Interviewer: The target is ribosome-binding factor A from a Planctomycetota bacterium.

Target sequence: MGERNNRRPDRKTLQLCKQVQHALTFALPETGSDSLLDAYIDEVQPAPDASRLLVSVRTQGDPLEVMQALHANTSRLRSAVAEAITRRKAPELAFQVL

Starting nanobody: QWQLVESGGGLVQAGGSLRLSCTASGFTVSSYLTGWYRQTAGNEREWVAFIHRNGPTIYADSVEGRFTISRDNAKNTVYLQMNSLKPEDTAVYYCAAYLKDPSTGLYRPYWGQGTPVTVSS

Modelled complex:
């Protein structure tokens, strides 16, 4: 059976993840959602590579409400990422609430 | 009427420390996302740190490990402790609070007037 995640992401991918975390940190509080005001970006990781990133969000509020608000604001959040990065195509974003 | 007033800036040598204060009136700082930005001449404001309503803090990579944001709810004040300062930290530092814009229903940052920090080599 093949190994899972045994390959280290390259430097460009790690830099992208940091750029996305920074952009989302700025954009998340600019929604109209009170539940997202209580949430913050914990980590952004390749899932599995630079084309699709996993965004880990923490909250002390209700995780279900946060997940619903993230989904309702995905287009706005992805647009903010696209404006902040230099790549031709913004990565797809997947969310999990911790 | 909302107001944010920054203080504590000044001139300091590289390696030194400063503590910035931001006192709010017209709203309670613990009810909103608050934080710090900084700006050098001719550039856009750069995010530095946030403190969330329920306490968690986050920092820009360039300051993590050197700067600490904190809050004193009794004084309605947010602080930025800046240690191990570098000439690159020279900027006007702005306190920010994310308040709901009544015209759009969206949260957006509202700023104080800023406090200048100069770090000499």
């Amino acid at each position: 059976m093949g190994e899972r995640n045994n390959r280290r992401p390259d430097r460009k991918t790690l830099q992208l993840c940091k750029q996305v975390q920074h952009a989302l940190t700025f954009a998340l509080p600019e929604t109209g959602s009170d539940s997202l005001l209580d949430a913050y970006i914990d980590e952004v990781q390749p899932a599995p590579d630079a084309s699709r990133l996993l965004v880990s969000v923490r909250t002390q509020g209700d995780p279900l409400e946060v997940m619903q608000a993230l989904h309702a604001n995905t287009s706005r959040l992805r647009s903010a990422v696209a404006e902040a990065i230099t790549r031709r195509k913004a990565p797809e974003l997947a969310f999990q609430v911790l | 009427q909302w107001q944010l007033v920054e203080s504590g800036g000044g001139l300091v040598q590289a390696g030194g420390s400063l503590r910035l204060s931001c006192t709010a009136s017209g709203f309670t700082v613990s009810s909103y996302l608050t934080g710090w930005y900084r700006q050098t001449a001719g550039n856009e404001r750069e995010w530095v740190a946030f403190i969330h309503r329920n306490g968690p803090t986050i920092y820009a990579d360039s300051v993590e490990g050197r700067f600490t944001i904190s809050r004193d709810n009794a004084k309605n004040t947010v602080y930025l402790q800046m240690n191990s300062l570098k000439p690159e930290d020279t900027a006007v530092y702005y306190c920010a609070a994310y308040l709901k814009d009544p015209s759009t229903g969206l949260y957006r940052p509202y700023w104080g007037q800023g406090t200048p920090v100069t770090v000499s080599s």

All structures and effects here are computed predictions, with no experimental confirmation.

The first trial is Arg108Thr in the nanobody's CDR3, numbering sequentially along each chain. What happens?

Designer: Predicted affinity falls. Arg108 only grazes the target's Glu30, and the threonine variant cannot be placed with confidence. A positive charge near that glutamate may help, but so faint a contact explains little. The starting design remains the incumbent.

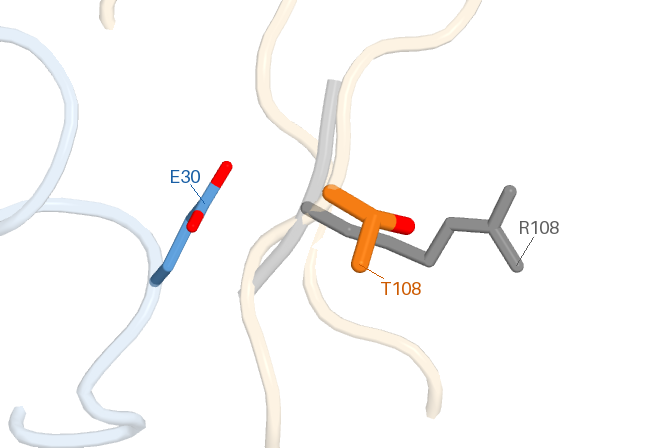
Arg108Thr beside target Glu30, with the old side chain gray, the new one orange and the target blue. These views use one predicted model apiece and draw its polar contacts as dashes; some don't hold up in repeat predictions, and the text doesn't count them.

Interviewer: What about Gly105Leu, in the same loop?

Designer: Predicted binding is weaker, so glycine stays. It just brushes the target's Gly32, and leucine leaves the binding arrangement uncertain. Glycine allows backbone angles that other residues find costly, so the loop may need that freedom here.

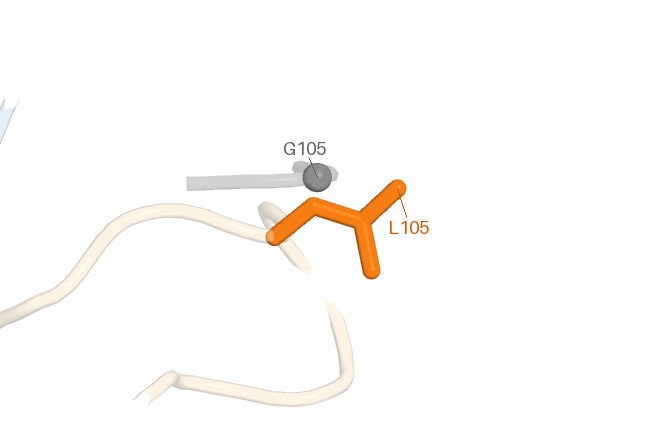
Gly105Leu, with no target residue near enough to be drawn.

Interviewer: How does Pro109Lys fare, further along CDR3?

Designer: The predicted effect is negative. Pro109 rests against the target's Glu30. Lysine could in principle pair with that acid, but no reliable complex emerges. Perhaps a flexible chain is a poor substitute for a compact ring.

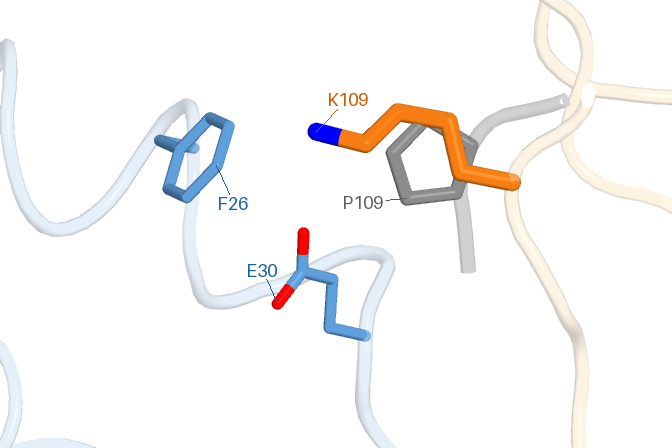
Pro109Lys laid onto the earlier design's pose, with target Phe26 and Glu30.

Interviewer: And Tyr107Val, also in CDR3?

Designer: Predicted affinity is lower. Tyr107 makes a backbone-to-backbone hydrogen bond with the target's Thr31, lies against Gly32 and Leu37, and hydrogen-bonds to Asp34. The valine variant has no dependable pose. Valine lacks tyrosine's reach and hydroxyl, and its branching close to the backbone may also constrain the loop.

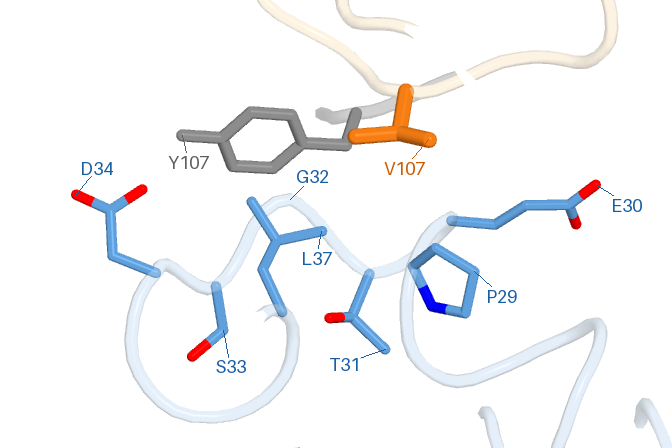
Tyr107Val with target Pro29 through Asp34, and Leu37.

Interviewer: What does Pro109His do?

Designer: Predicted binding is essentially unchanged, so the incumbent keeps proline. The nanobody shifts, and histidine meets the target's Phe26 where proline meets Glu30. Binder Leu33 trades target Pro29 for Thr25 and Phe26, while Thr25 gains binder His52 and loses Trp47 and Phe50. The gains and losses seem to cancel.

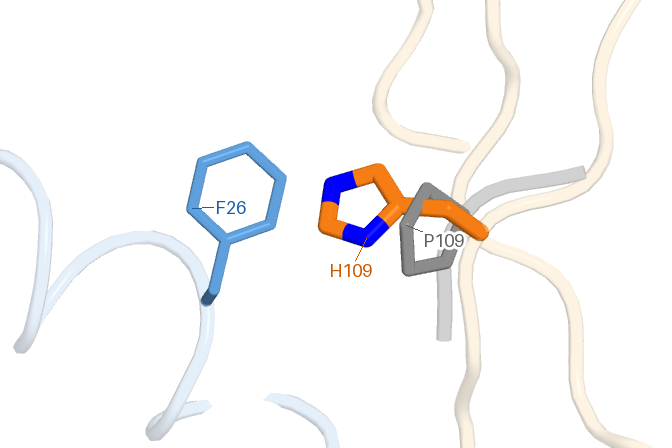
Pro109His with target Phe26, the old binder laid onto the new pose.

Interviewer: What comes of Leu106Val in CDR3?

Designer: Predicted binding is reduced. Leu106 nestles against the target's Thr31 and Arg76, whereas the valine variant finds no convincing fit. Valine is also hydrophobic but is a carbon shorter, so it may fail to span those two residues.

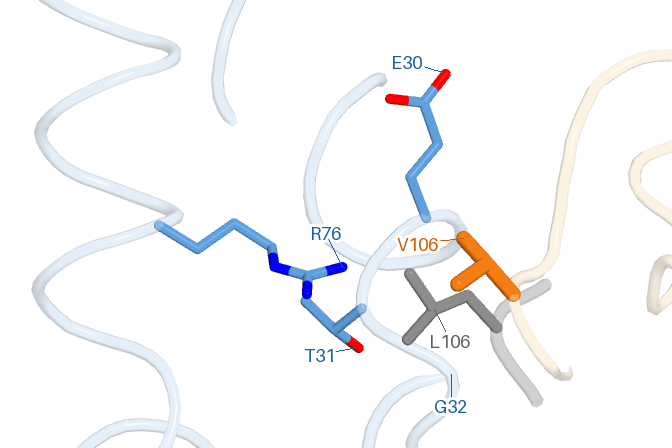
Leu106Val with target Glu30, Thr31, Gly32 and Arg76.

Interviewer: And Pro56Leu, over in CDR2?

Designer: Predicted affinity rises, and this variant becomes the incumbent. Both residues lean on the target's Tyr40, but leucine may fit the aromatic ring better or relax the backbone. Binder His52 gains a hydrogen bond to the backbone of target Leu37 and stops touching Tyr40. Binder Asn54 loses target Gln60, and binder Lys100 loses its salt bridge to Asp34, so the benefit comes with a wider rearrangement.

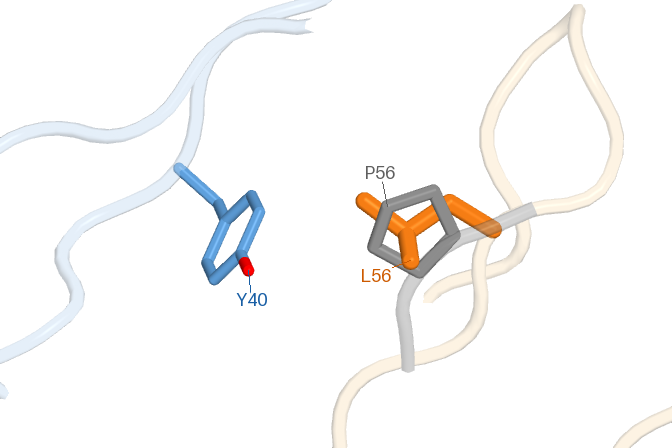
Pro56Leu beside target Tyr40.

Interviewer: With Leu56 in place, what does Leu106Tyr give?

Designer: Much weaker predicted binding. Leucine's packing against target Thr31 and Arg76 gives way to a complex too uncertain to interpret. Since the smaller valine also loses, I infer that this spot prefers leucine's particular size and shape.

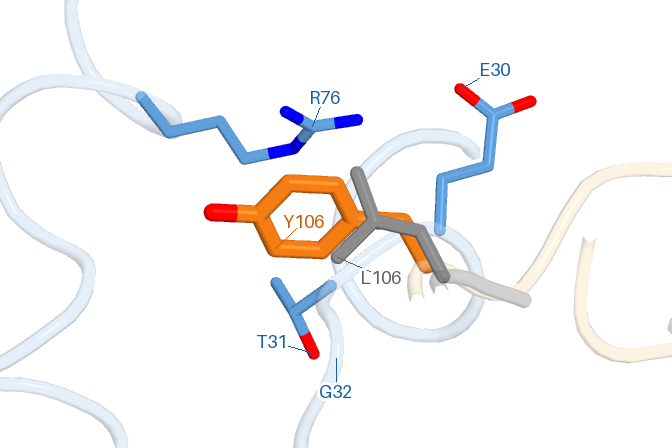
Leu106Tyr with target Glu30, Thr31, Gly32 and Arg76.

Interviewer: How about Leu33Gly in CDR1?

Designer: Predicted affinity falls sharply. Leu33 covers the target's Pro29, a natural hydrophobic pairing, and the glycine variant cannot be positioned reliably. Removing the side chain probably leaves a gap over the target's helix.

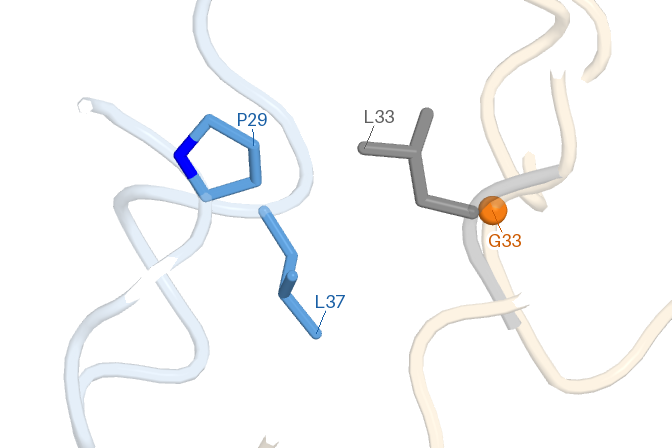
Leu33Gly laid onto the earlier design's pose, with target Pro29 and Leu37.

Interviewer: What is the effect of Tyr98Thr in CDR3?

Designer: The predicted effect is strongly negative. Tyr98 lies across the target's Pro29 and Glu30, and with threonine there is no trustworthy pose. A short polar side chain presumably cannot replace the broad surface that the ring offers this helix.

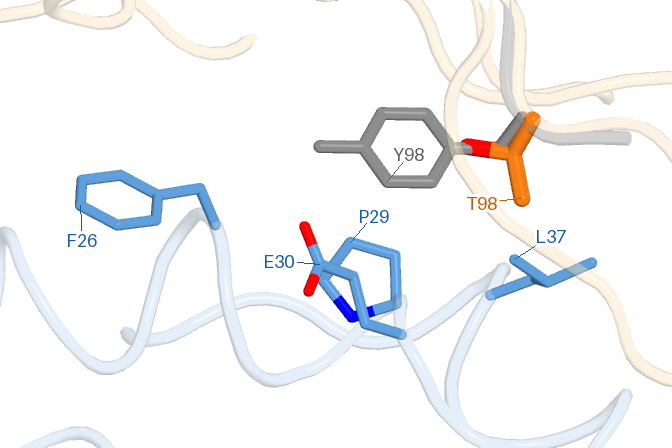
Tyr98Thr laid onto the earlier design's pose, with target Phe26, Pro29, Glu30 and Leu37.

Interviewer: And Tyr107Gly?

Designer: Predicted affinity is much higher, making Pro56Leu/Tyr107Gly the incumbent. Tyrosine's contacts with target Asp34 and Leu37 disappear, and the backbone hydrogen bond moves from Thr31 to Glu30. Binder Leu33 adds target Thr25 and Phe26, and binder Trp47 gains contact with His22. Meanwhile the binder's Tyr37 leaves target Phe26, its Phe50 leaves Thr25, and its His52 loses the bond to Leu37.

Glycine's flexibility may let the loop form a different backbone pairing and reseat the nanobody on the helix. That would explain why valine, smaller than tyrosine but conformationally restricted, brings no such benefit.

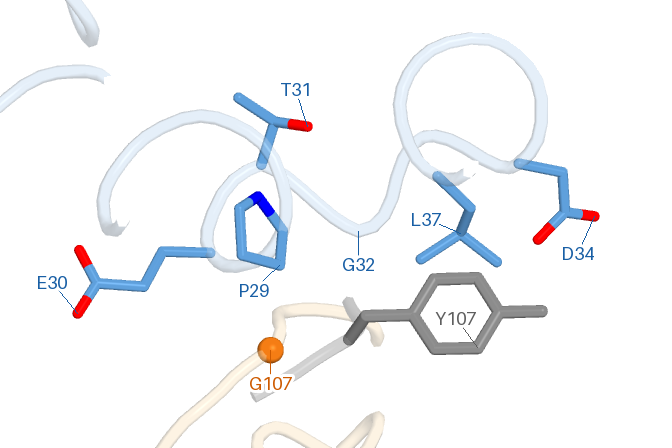
Tyr107Gly with target Pro29 through Gly32, Asp34 and Leu37.

Interviewer: From there, what does Gly107Arg do?

Designer: Predicted binding is greatly reduced, and Gly107 stays. Although the target offers acidic residues nearby, arginine yields no well-defined complex. A long side chain may obstruct the close approach that glycine's backbone bond to target Glu30 requires.

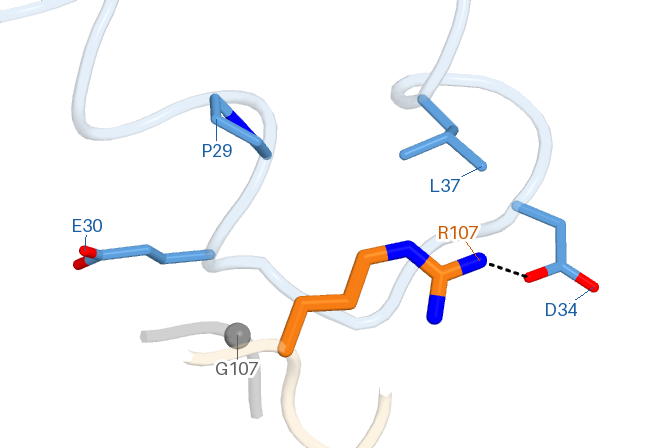
Gly107Arg with target Pro29, Glu30, Asp34 and Leu37.

Interviewer: How does Phe50Tyr fare in CDR2?

Designer: Predicted affinity is far lower. In the incumbent, Phe50 sits against the target's Phe26, and adding just a hydroxyl makes the placement unreliable. There may be no room for that group, or no hydrogen-bonding partner to repay its burial.

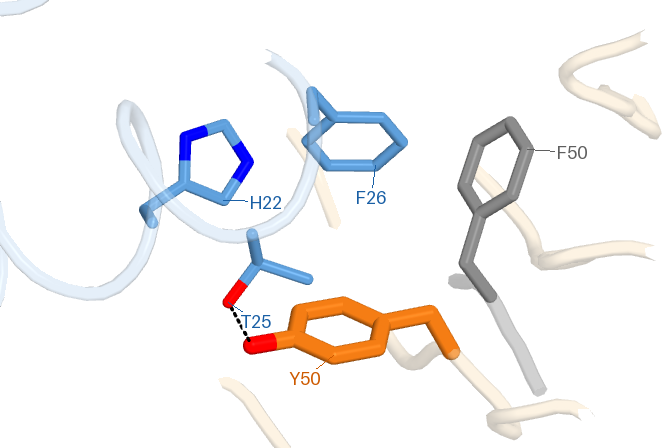
Phe50Tyr with target His22, Thr25 and Phe26.

Interviewer: And Phe50Arg?

Designer: Predicted binding is much weaker here too. The aromatic pairing with target Phe26 is removed, and no credible arrangement replaces it. Arginine can stack on rings, but both substitutions suggest that this position wants a wholly nonpolar side chain.

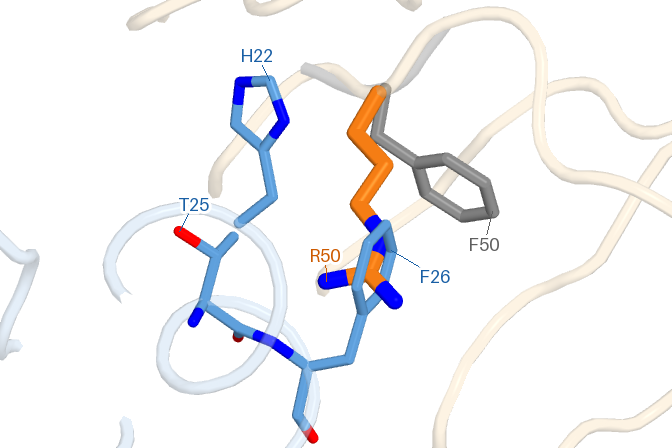
Phe50Arg laid onto the earlier design's pose, with target His22, Thr25 and Phe26.

Interviewer: What happens with Asn54Ala, also in CDR2?

Designer: Predicted binding is improved, and Ala54 joins the incumbent. Like asparagine, alanine touches the target's Tyr40, and elsewhere binder Leu106 picks up contact with target Thr31. A methyl group may suit the ring better than an amide that has to shed water, though the contacts alone do not settle the cause.

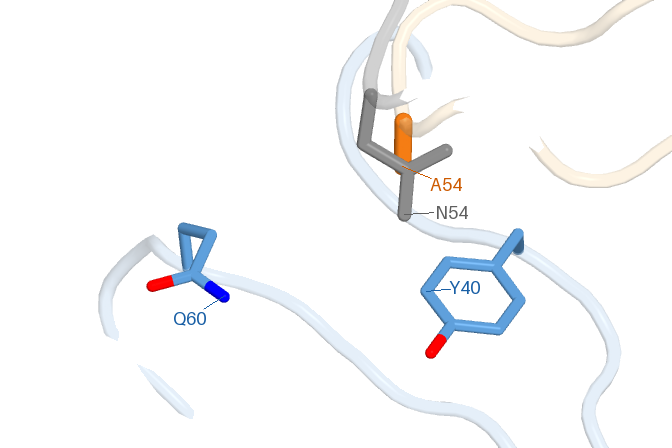
Asn54Ala with target Tyr40 and Gln60.

Interviewer: What about its neighbour, with Arg53Pro?

Designer: Predicted affinity stays about level, so Arg53 is retained. Its salt bridge to the target's Asp38 vanishes, and proline only skims target Leu37. Binder His52 gains contact with Asp38, while binder Leu106 loses Thr31. Either the salt bridge contributes little or the new arrangement compensates for it.

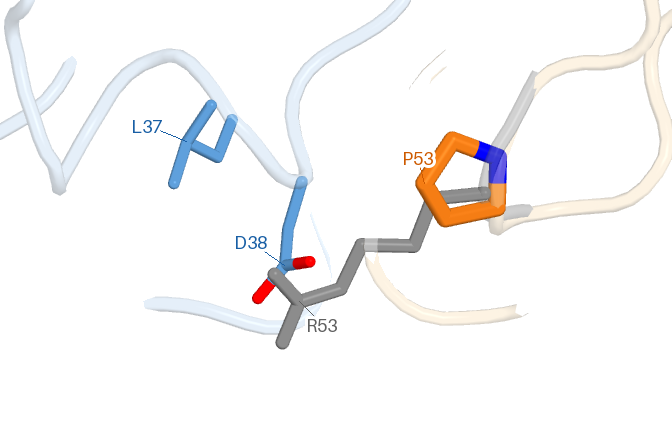
Arg53Pro with target Leu37 and Asp38.

Interviewer: Back in CDR1, how does Leu33Tyr turn out?

Designer: Predicted affinity falls steeply. Leucine touches the target's Thr25, Phe26 and Pro29. Tyrosine keeps Thr25 and Pro29 and hydrogen-bonds to the backbone of Ala39, but gives up Phe26. Binder His52 gains target Asp38 and Ala39, and binder Arg53 gains Leu37. However, the binder's Ala54 parts from Tyr40, and its Asp61 loses a hydrogen bond to target Gln15. The larger ring may displace the nanobody from better packing, a cost that the new contacts do not appear to cover.

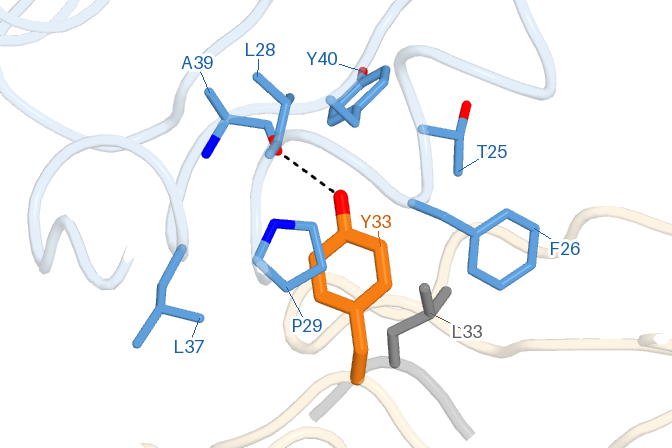
Leu33Tyr with target residues including Thr25, Phe26, Pro29 and Ala39.

Interviewer: And Leu106Trp in CDR3?

Designer: The predicted effect is large and negative. Where leucine fits against target Thr31 and Arg76, tryptophan scarcely reaches Gly32. The binder also loses Gly107's backbone bond to Glu30, Lys100's packing against Gly32 and Leu33's contact with Pro29. The bulky indole seems to push the loop out of position, so the incumbent stands.

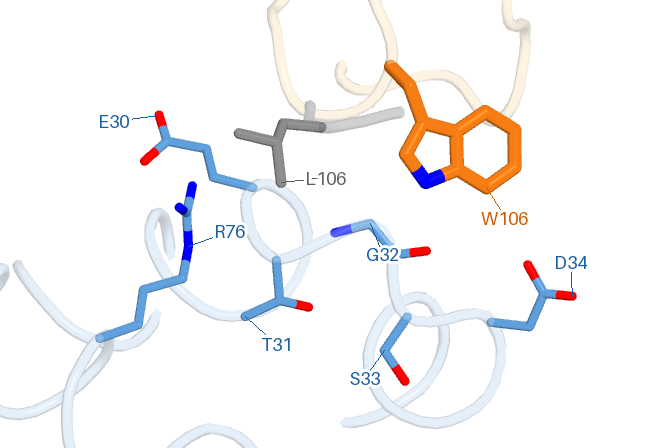
Leu106Trp with target Glu30 through Asp34, and Arg76.

Interviewer: Which design is best overall?

Designer: Asn54Ala/Pro56Leu/Tyr107Gly, which has a confidently modelled interface and much stronger predicted binding than the start.

Its sequence is: QWQLVESGGGLVQAGGSLRLSCTASGFTVSSYLTGWYRQTAGNEREWVAFIHRAGLTIYADSVEGRFTISRDNAKNTVYLQMNSLKPEDTAVYYCAAYLKDPSTGLGRPYWGQGTPVTVSS

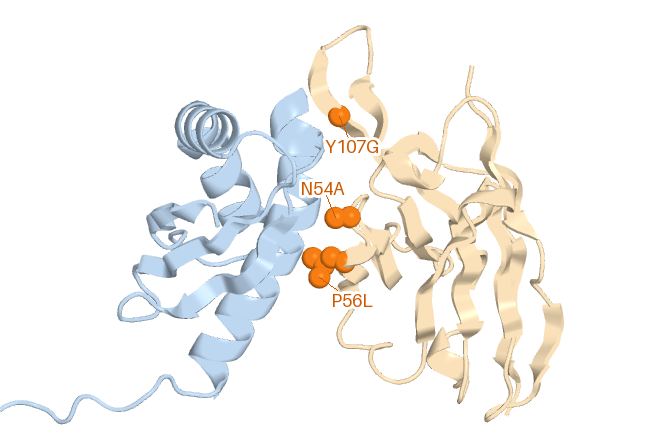
The whole final complex, with the target pale blue, the binder pale orange and side chains that differ from the start as orange spheres.

Interviewer: What does this target want from a binder?

Designer: The predictions favor hydrophobic and aromatic cover for the target helix bearing His22, Thr25, Phe26 and Pro29. The binder supplies it through Leu33, Trp47, Phe50, Ile58 and Tyr98. Among the variants compared, the preferences are leucine at 33, a nonpolar ring at 50 and a broad aromatic at 98.

In CDR3, they favor glycine at 105 and 107, the latter pairing with the backbone of target Glu30, and leucine at 106 against Thr31 and Arg76. Arginine is preferred to threonine at 108, and 109 accepts proline or histidine more readily than lysine. In CDR2, nonpolar Ala54 and Leu56 suit the target's Tyr40.

Polar contacts surround this core in the model. Binder His52 bonds to the backbone of target Ala39, binder Asp61 and Glu64 pair with Lys18, and binder Lys100 pairs with Asp34, although no trial isolates their worth. Binder Arg53's salt bridge appears dispensable.

The changes to avoid are shrinking 33 or 98, adding bulk at 33, adding polarity at 50, resizing 106, and giving 107 a branched or long side chain. Close fit and backbone freedom appear to matter more here than extra contacts.